User: Which surface of the Bacillus MoaF-related domain-containing protein does this antibody Fv cover?

Target: MQTFIGRKVKVSYENGLVFQVNYLSETKLRWEALEGPKKGQAGEETITSMEVRPGIYFLNWVEEDGLTISQILNLHEMKLNTFMTFDQGEGRQSLFETAIVEDLSAK

Starting design: VH: QVQLVQSGAEVKKPGASVKVSCKAFGYTFTTYDIHWVRQAPGQGLEWVGWINPKDGKTRYAQKFQGRVTMTRDTSISTAYMELSRLRSDDTAVYYCARSGPRGYLSGLQYWGQGTMVTVSS VL: DIQMTQSPSSVSASVGDRVTIACQASQSIYDNLNWYQQRPGKAPQLLIYKASLLGSGVPSRFSGSGSGTDFTLTINSLQPEDFATYYCQQVLEAPRTFGGGTKLEIK

The two are predicted to dock like this:
């Protein structure tokens, strides 16, 4: 069952950042920054995904710059909780952010 | 040790161009954006733009659009800012600085020493 | 563009004093605000990111607060090395505009 795969969503974080995300497969997503300092930039990520239960997914990946992302995508509530870690040369730090999800693939 | 080392001071005439370099040490050059910030004598900080060293994409403040070009040479871990059609009010110290991951998480933590550009007739 | 207004433009204070510096954004930037310190003749240094998180090596007498449009940098118990100019910067979107600066002078 492909409840998140093939979806194109708008992810709006409480911190003002906005992304468009296309879930290409169980192991691939494409993102584009719609609002924020990287607006207009896009990328593809290789992800690990797990269905926690129908409609709730645990998504994980590491970006090229070492940013580590762990997310719970809840398609019942259309919410995304994201835990991220990063290291800019002064030790590893973490942030937690919450987002609202809007499905763009439906008319 | 993360370090940004800039080229030396420049004196230019109005109408000329200047190209300032910023060599990066102590990290993988292509993974973090390089920002350029200038400061006229006795004045505040002014953001000029950034370059993504991996793909060469840039964003400039509108004030500089059409006069500034930011480039890089990944083989020598060096970013460049070129400002053309110089005017006397372009006299400033020009800094390069490295952003955090994705350009927003940690601010401009590492700065070059600055390059004084003086534009006079 | 998002305009950043700092106040006051300068402040005189003594060693040991508590000083607050304000920064106002022309629209909500959420918590996307950084503070920098610049000592005379030196490059700026990051003090605070994400409105309230201390940069590496920054003394705990510095603190940041605020969200949305109104932000404050607080320096508790001023030290001689704290006499410098302070800048806020919004980092929600390009151009990443700075405030006009606040010069902190002795006495």

Expert: It covers strands bearing hydrophobic L17, F86 and L95, and loops carrying K38, E64, D65 and Q88. All structures and outcomes here are predictions rather than measurements, so real binding may differ. Antibody residues are marked HC (heavy chain) or LC (light chain) and numbered sequentially along each; unmarked residues are the target's.

User: What does a first round of HC Y104->L / LC N32->D do?

Expert: It gives a large predicted loss. Originally, HC Y104 rests against L17 and LC N32 hydrogen-bonds to the N15 backbone. The variant cannot be placed reliably, so its contacts offer no explanation.

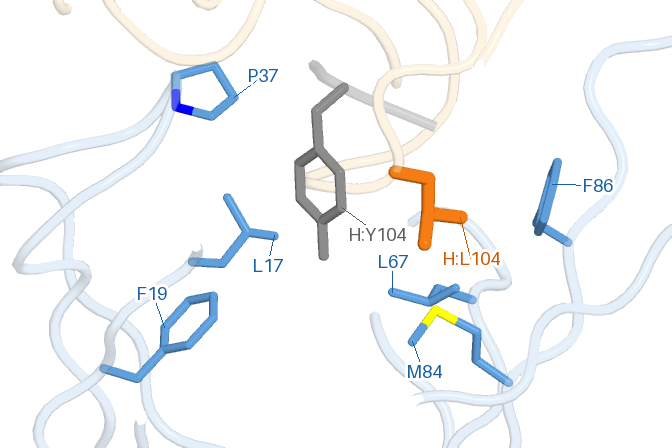
HC Y104->L overlaid on the earlier pose near L17, F19 and M84, with the old side chain gray, the new orange and target residues blue. Dashes in these pictures mark polar contacts in a single prediction; some don't hold up in repeat predictions, and the text doesn't count them.

User: And LC Y30->S / LC Y49->F?

Expert: Predicted affinity decreases from the start. Serine lacks the ring covering N15 and G16, and phenylalanine lacks the hydroxyl for bonding to Q93. Either could matter, but the new pose is uncertain.

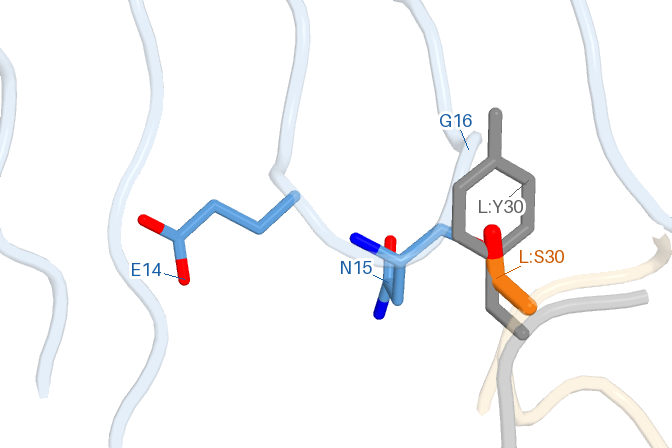
LC Y30->S beside E14, N15 and G16.

User: What about HC K57->L / HC G103->K?

Expert: This is computed to be favorable and becomes the current lead. HC L57 lies against Q41, where lysine only grazed G40. In CDR-H3, a glycine that skimmed P37 gives way to HC K103, which lies along F19 and W31 and takes over the E63 salt bridge from HC R102, now paired with E64. Lysine's hydrocarbon stem and charged tip plausibly suit this aromatic and acidic patch.

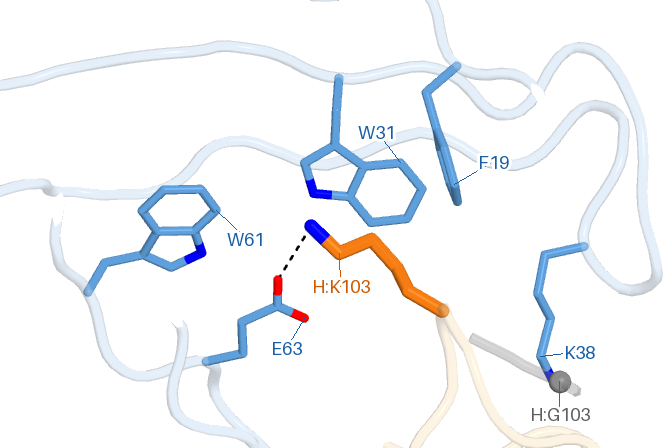
HC G103->K near F19, W31 and E63, with the old binder overlaid on the new pose.

User: How does HC P101->Y / LC R96->L compare with that?

Expert: Predicted affinity increases greatly, and both substitutions join the current lead. Where proline touched only F86, HC Y101 also reaches D65, L67 and Q88 and bonds to the D87 backbone. LC L96 stays against P37 without arginine's backbone hydrogen bond. The wider packing may help, though neither substitution is tested alone.

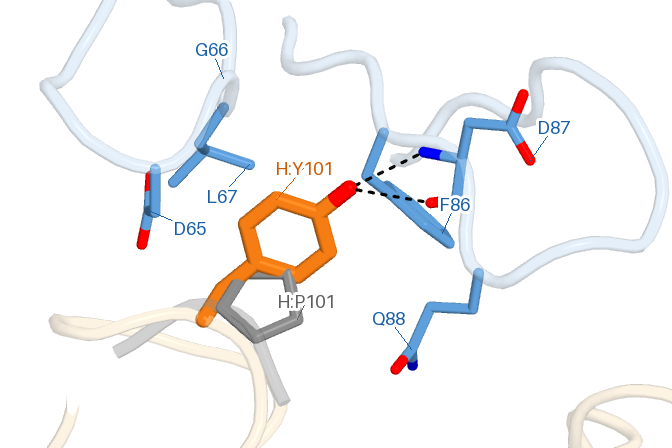
HC P101->Y among D65, L67, F86 and Q88.

User: What follows from HC R59->S / HC L105->K?

Expert: A large predicted loss. HC S59 drops arginine's bond to the K39 backbone, while HC K105 leaves F86 for L17 and P37. Putting a charge among these nonpolar groups may be costly.

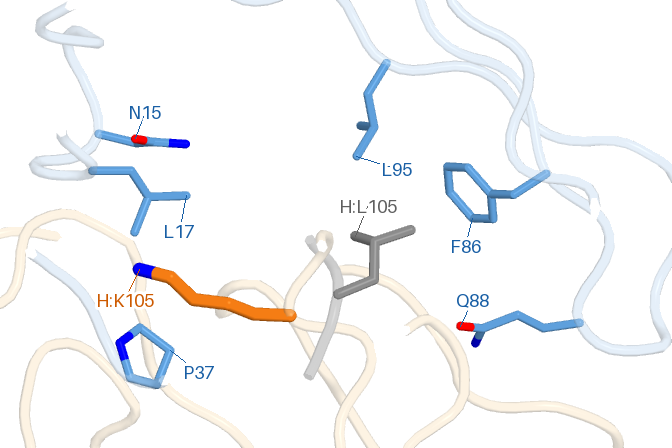
HC L105->K near L17, P37 and F86.

User: And HC Y101->I / LC L53->D?

Expert: The pair is computed to be unfavorable. Isoleucine keeps D65, L67 and F86 but gives up Q88 and the D87 bond. LC D53 scarcely reaches L95, a hydrophobic partner that probably suits leucine better.

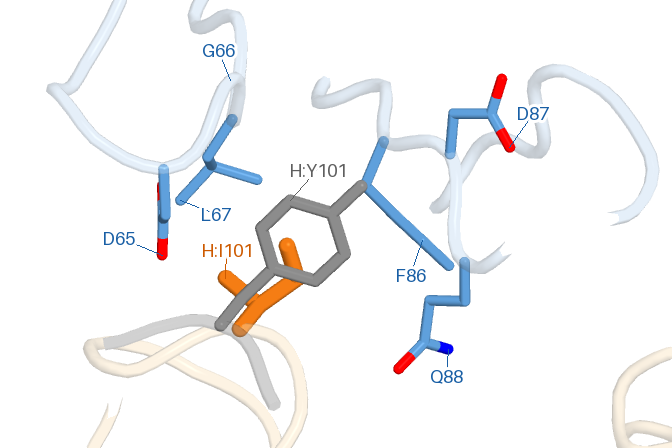
HC Y101->I near L67, F86 and Q88.

User: How does HC D33->Y / LC L92->T fare?

Expert: Predicted affinity decreases sharply. In the current lead, HC D33 forms a salt bridge with K38 and bonds to Q41, while LC L92 meets G16 and G36. Removing the charge pair is a plausible cause, but there is no dependable pose to check.

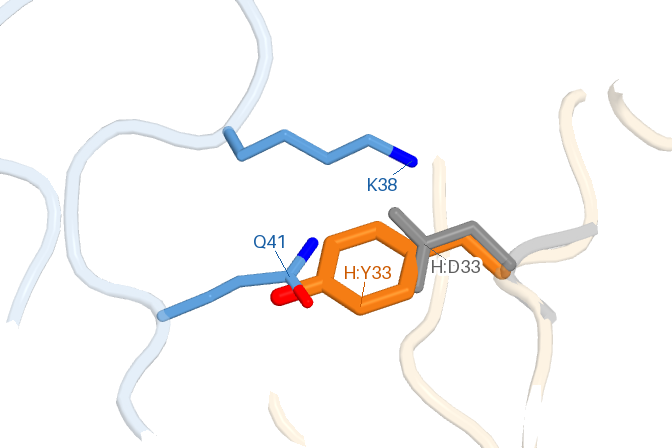
HC D33->Y overlaid on the earlier pose beside K38 and Q41.

User: What happens with HC W50->L / HC K103->W?

Expert: There is a predicted loss. HC L50 forfeits the P37 backbone bond and close packing against K38 and Q41. HC W103 still touches F19, W31 and E63 but cannot form a salt bridge. Either deficit could contribute.

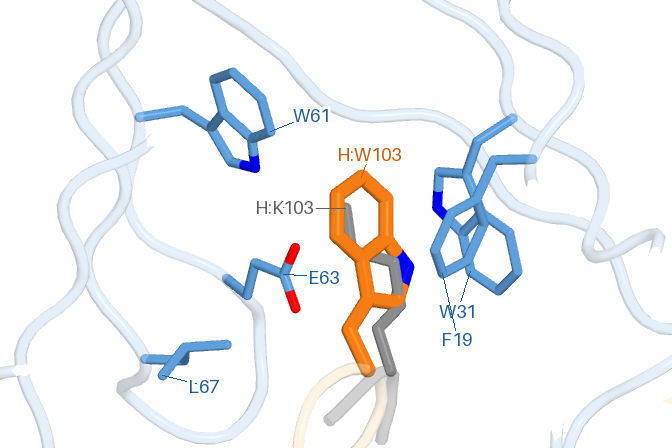
HC K103->W against F19, W31 and E63.

User: And a round of HC Y101->R / HC L105->H?

Expert: It is computed to be unfavorable. HC R101 retains only F86 of tyrosine's partners, and HC H105 leaves F86 without finding a stable alternative. These more polar side chains seem to fit the patch poorly.

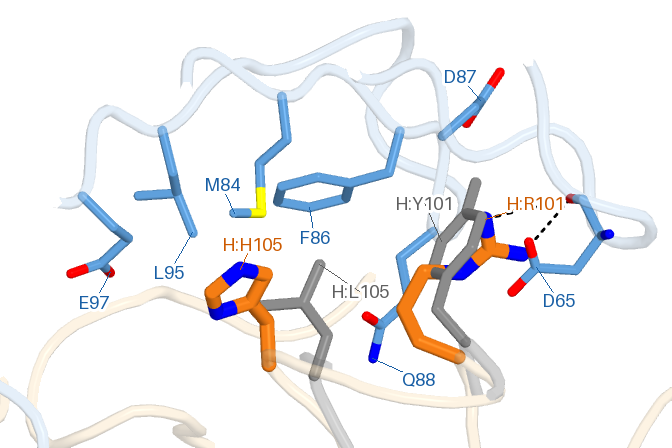
HC Y101->R / HC L105->H around F86, Q88 and L95.

User: What about HC K103->N / LC Y30->K?

Expert: Predicted affinity decreases. Short, neutral asparagine loses F19 and the E63 salt bridge, merely brushing W31 and K38. LC K30 keeps N15 but trades G16 for a bond to the E14 backbone.

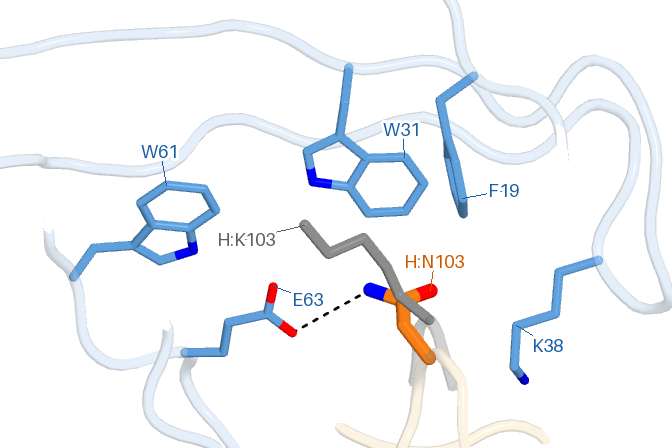
HC K103->N near F19, W31 and E63.

User: How about HC S99->A / LC L92->Y?

Expert: That brings a predicted loss. Alanine has no hydroxyl to keep serine's bond to K38. LC Y92 stays on G16 and bonds to its backbone, but the main-chain bond with G36 disappears. HC Y104 also loses touch with Y13.

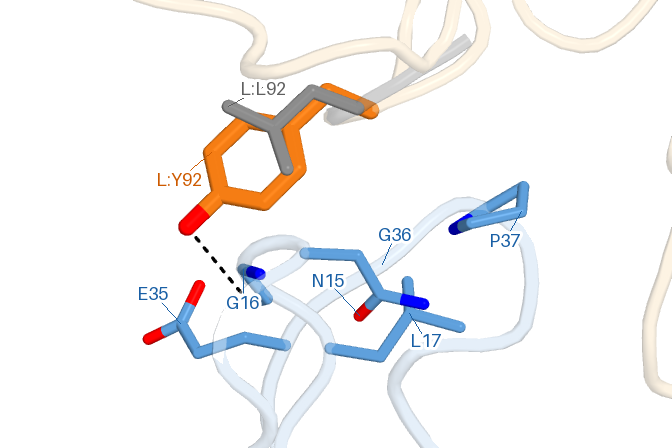
LC L92->Y beside G16 and G36.

User: What does HC R102->S / LC Y30->K do?

Expert: Predicted affinity is essentially unchanged, so the current lead stays. HC R102 bonds to K38 and D65 through its backbone; serine keeps the D65 bond and adds one to E63. LC K30 again meets E14 and N15. Its tolerance here suggests that HC K103->N drove the earlier loss, unless serine is compensating.

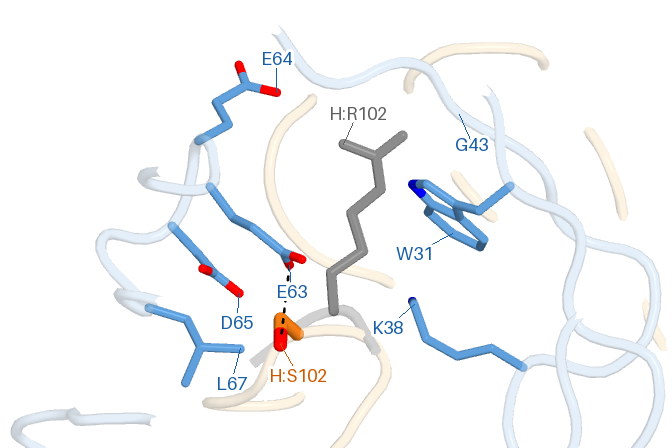
HC R102->S near K38, E63 and D65.

User: And HC T31->S / HC L105->S?

Expert: These are computed to be unfavorable together. HC S31 keeps D65 but loses both packing and a hydrogen bond with E64. HC S105 leaves F86 and only skims P37 and K38. Both serines may be too small to fill their sites.

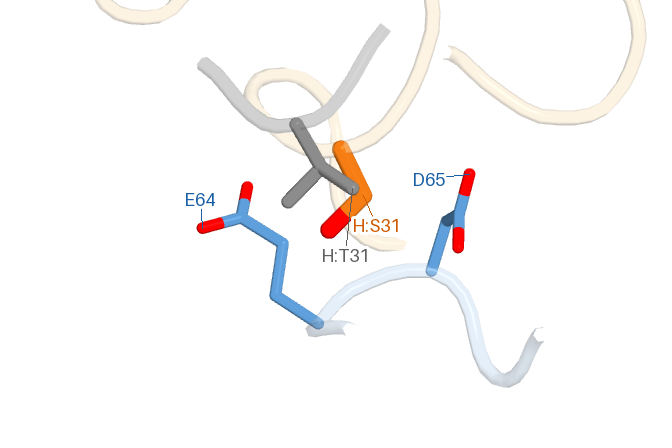
HC T31->S beside E64 and D65.

User: What comes of HC L57->F / HC Y101->W?

Expert: The prediction is about level, and neither is kept. HC F57 holds Q41 but not G40. HC W101 covers much the same surface as tyrosine, touching D87 without the hydrogen bond, so there appears to be room for a larger ring.

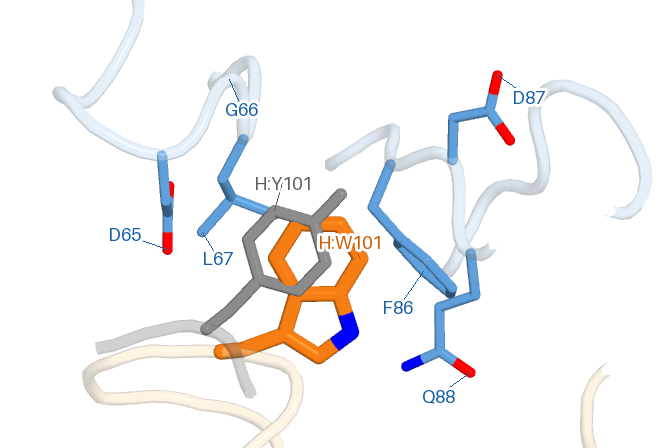
HC Y101->W among D65, F86, D87 and Q88.

User: And HC Y101->V / LC K50->I?

Expert: This is computed to be roughly neutral, leaving the current lead in place. Valine loses D65, F86 and D87 but holds L67 and Q88, bonding to the latter through its own backbone. LC I50 keeps L95 without the E97 salt bridge. New contacts from HC Q109 to Q88 and LC S56 to G89 may offset the losses.

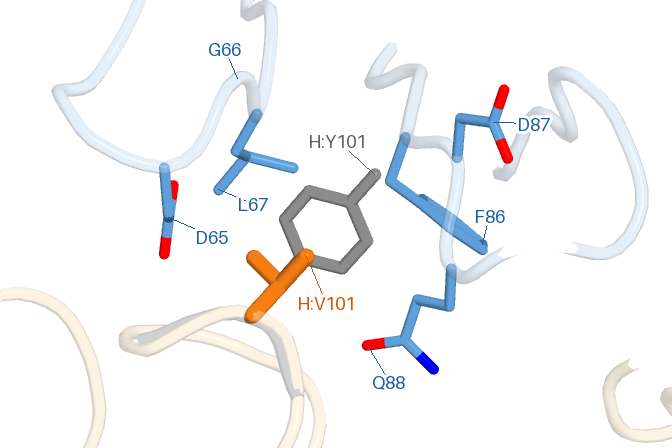
HC Y101->V near L67, F86 and Q88.

User: What about HC S99->D / HC Y101->F?

Expert: It yields a predicted gain and becomes the current lead. HC D99 turns a hydrogen bond with K38 into a salt bridge, alongside that of HC D33. HC F101 gives up D65, L67 and D87, keeps F86 and Q88, and bonds to K38 through its backbone. HC K103 also picks up a salt bridge with E45. Better charge pairing may be the reason, though the two substitutions cannot be separated.

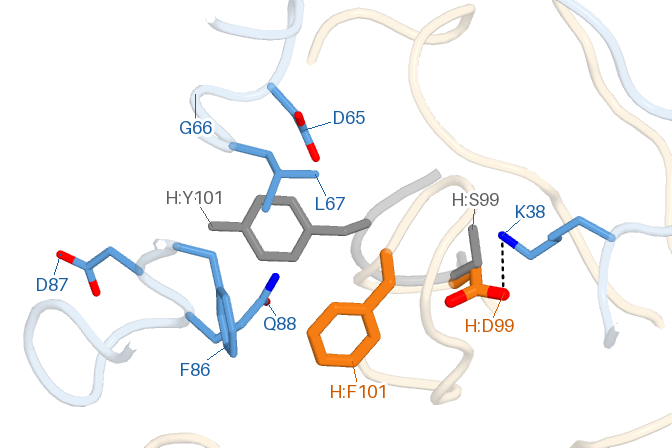
HC S99->D / HC Y101->F around K38, F86 and Q88.

User: Which design ranks highest overall?

Expert: The one carrying HC K57->L / HC S99->D / HC P101->F / HC G103->K / LC R96->L, with a large predicted gain over the start and a confidently modelled interface.

Final design: VH: QVQLVQSGAEVKKPGASVKVSCKAFGYTFTTYDIHWVRQAPGQGLEWVGWINPKDGLTRYAQKFQGRVTMTRDTSISTAYMELSRLRSDDTAVYYCARDGFRKYLSGLQYWGQGTMVTVSS VL: DIQMTQSPSSVSASVGDRVTIACQASQSIYDNLNWYQQRPGKAPQLLIYKASLLGSGVPSRFSGSGSGTDFTLTINSLQPEDFATYYCQQVLEAPLTFGGGTKLEIK

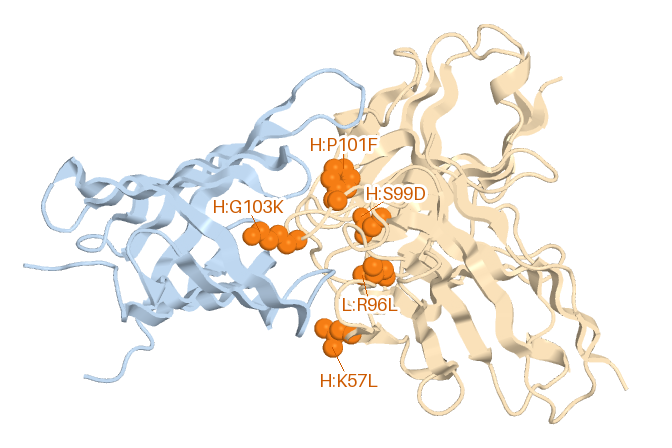
The whole final complex, with the target pale blue, the binder pale orange and side chains differing from the start as orange spheres.

User: What does this target want from a binder?

Expert: The predictions favor matched charges beside hydrophobic packing, although paired substitutions make each preference an inference. Acidic HC D33 and HC D99 engage K38, with HC W50 packed alongside. HC K103 supplies both length to cross F19 and W31 and a positive charge for E45 and E63.

Near F86 and Q88, the leading designs have phenylalanine or tyrosine at HC 101, though tryptophan and valine appear tolerated. Aromatic HC Y104 covers F19, L67, I69 and M84, while HC L105, HC L57 and LC L96 rest on L95, Q41 and P37 respectively. HC 102 and LC 50 seem more permissive.

The predictions argue against polar or charged residues at HC 105, removing the charge at HC 33 or HC 103, and replacing the rings of HC W50 or HC Y104 with leucine.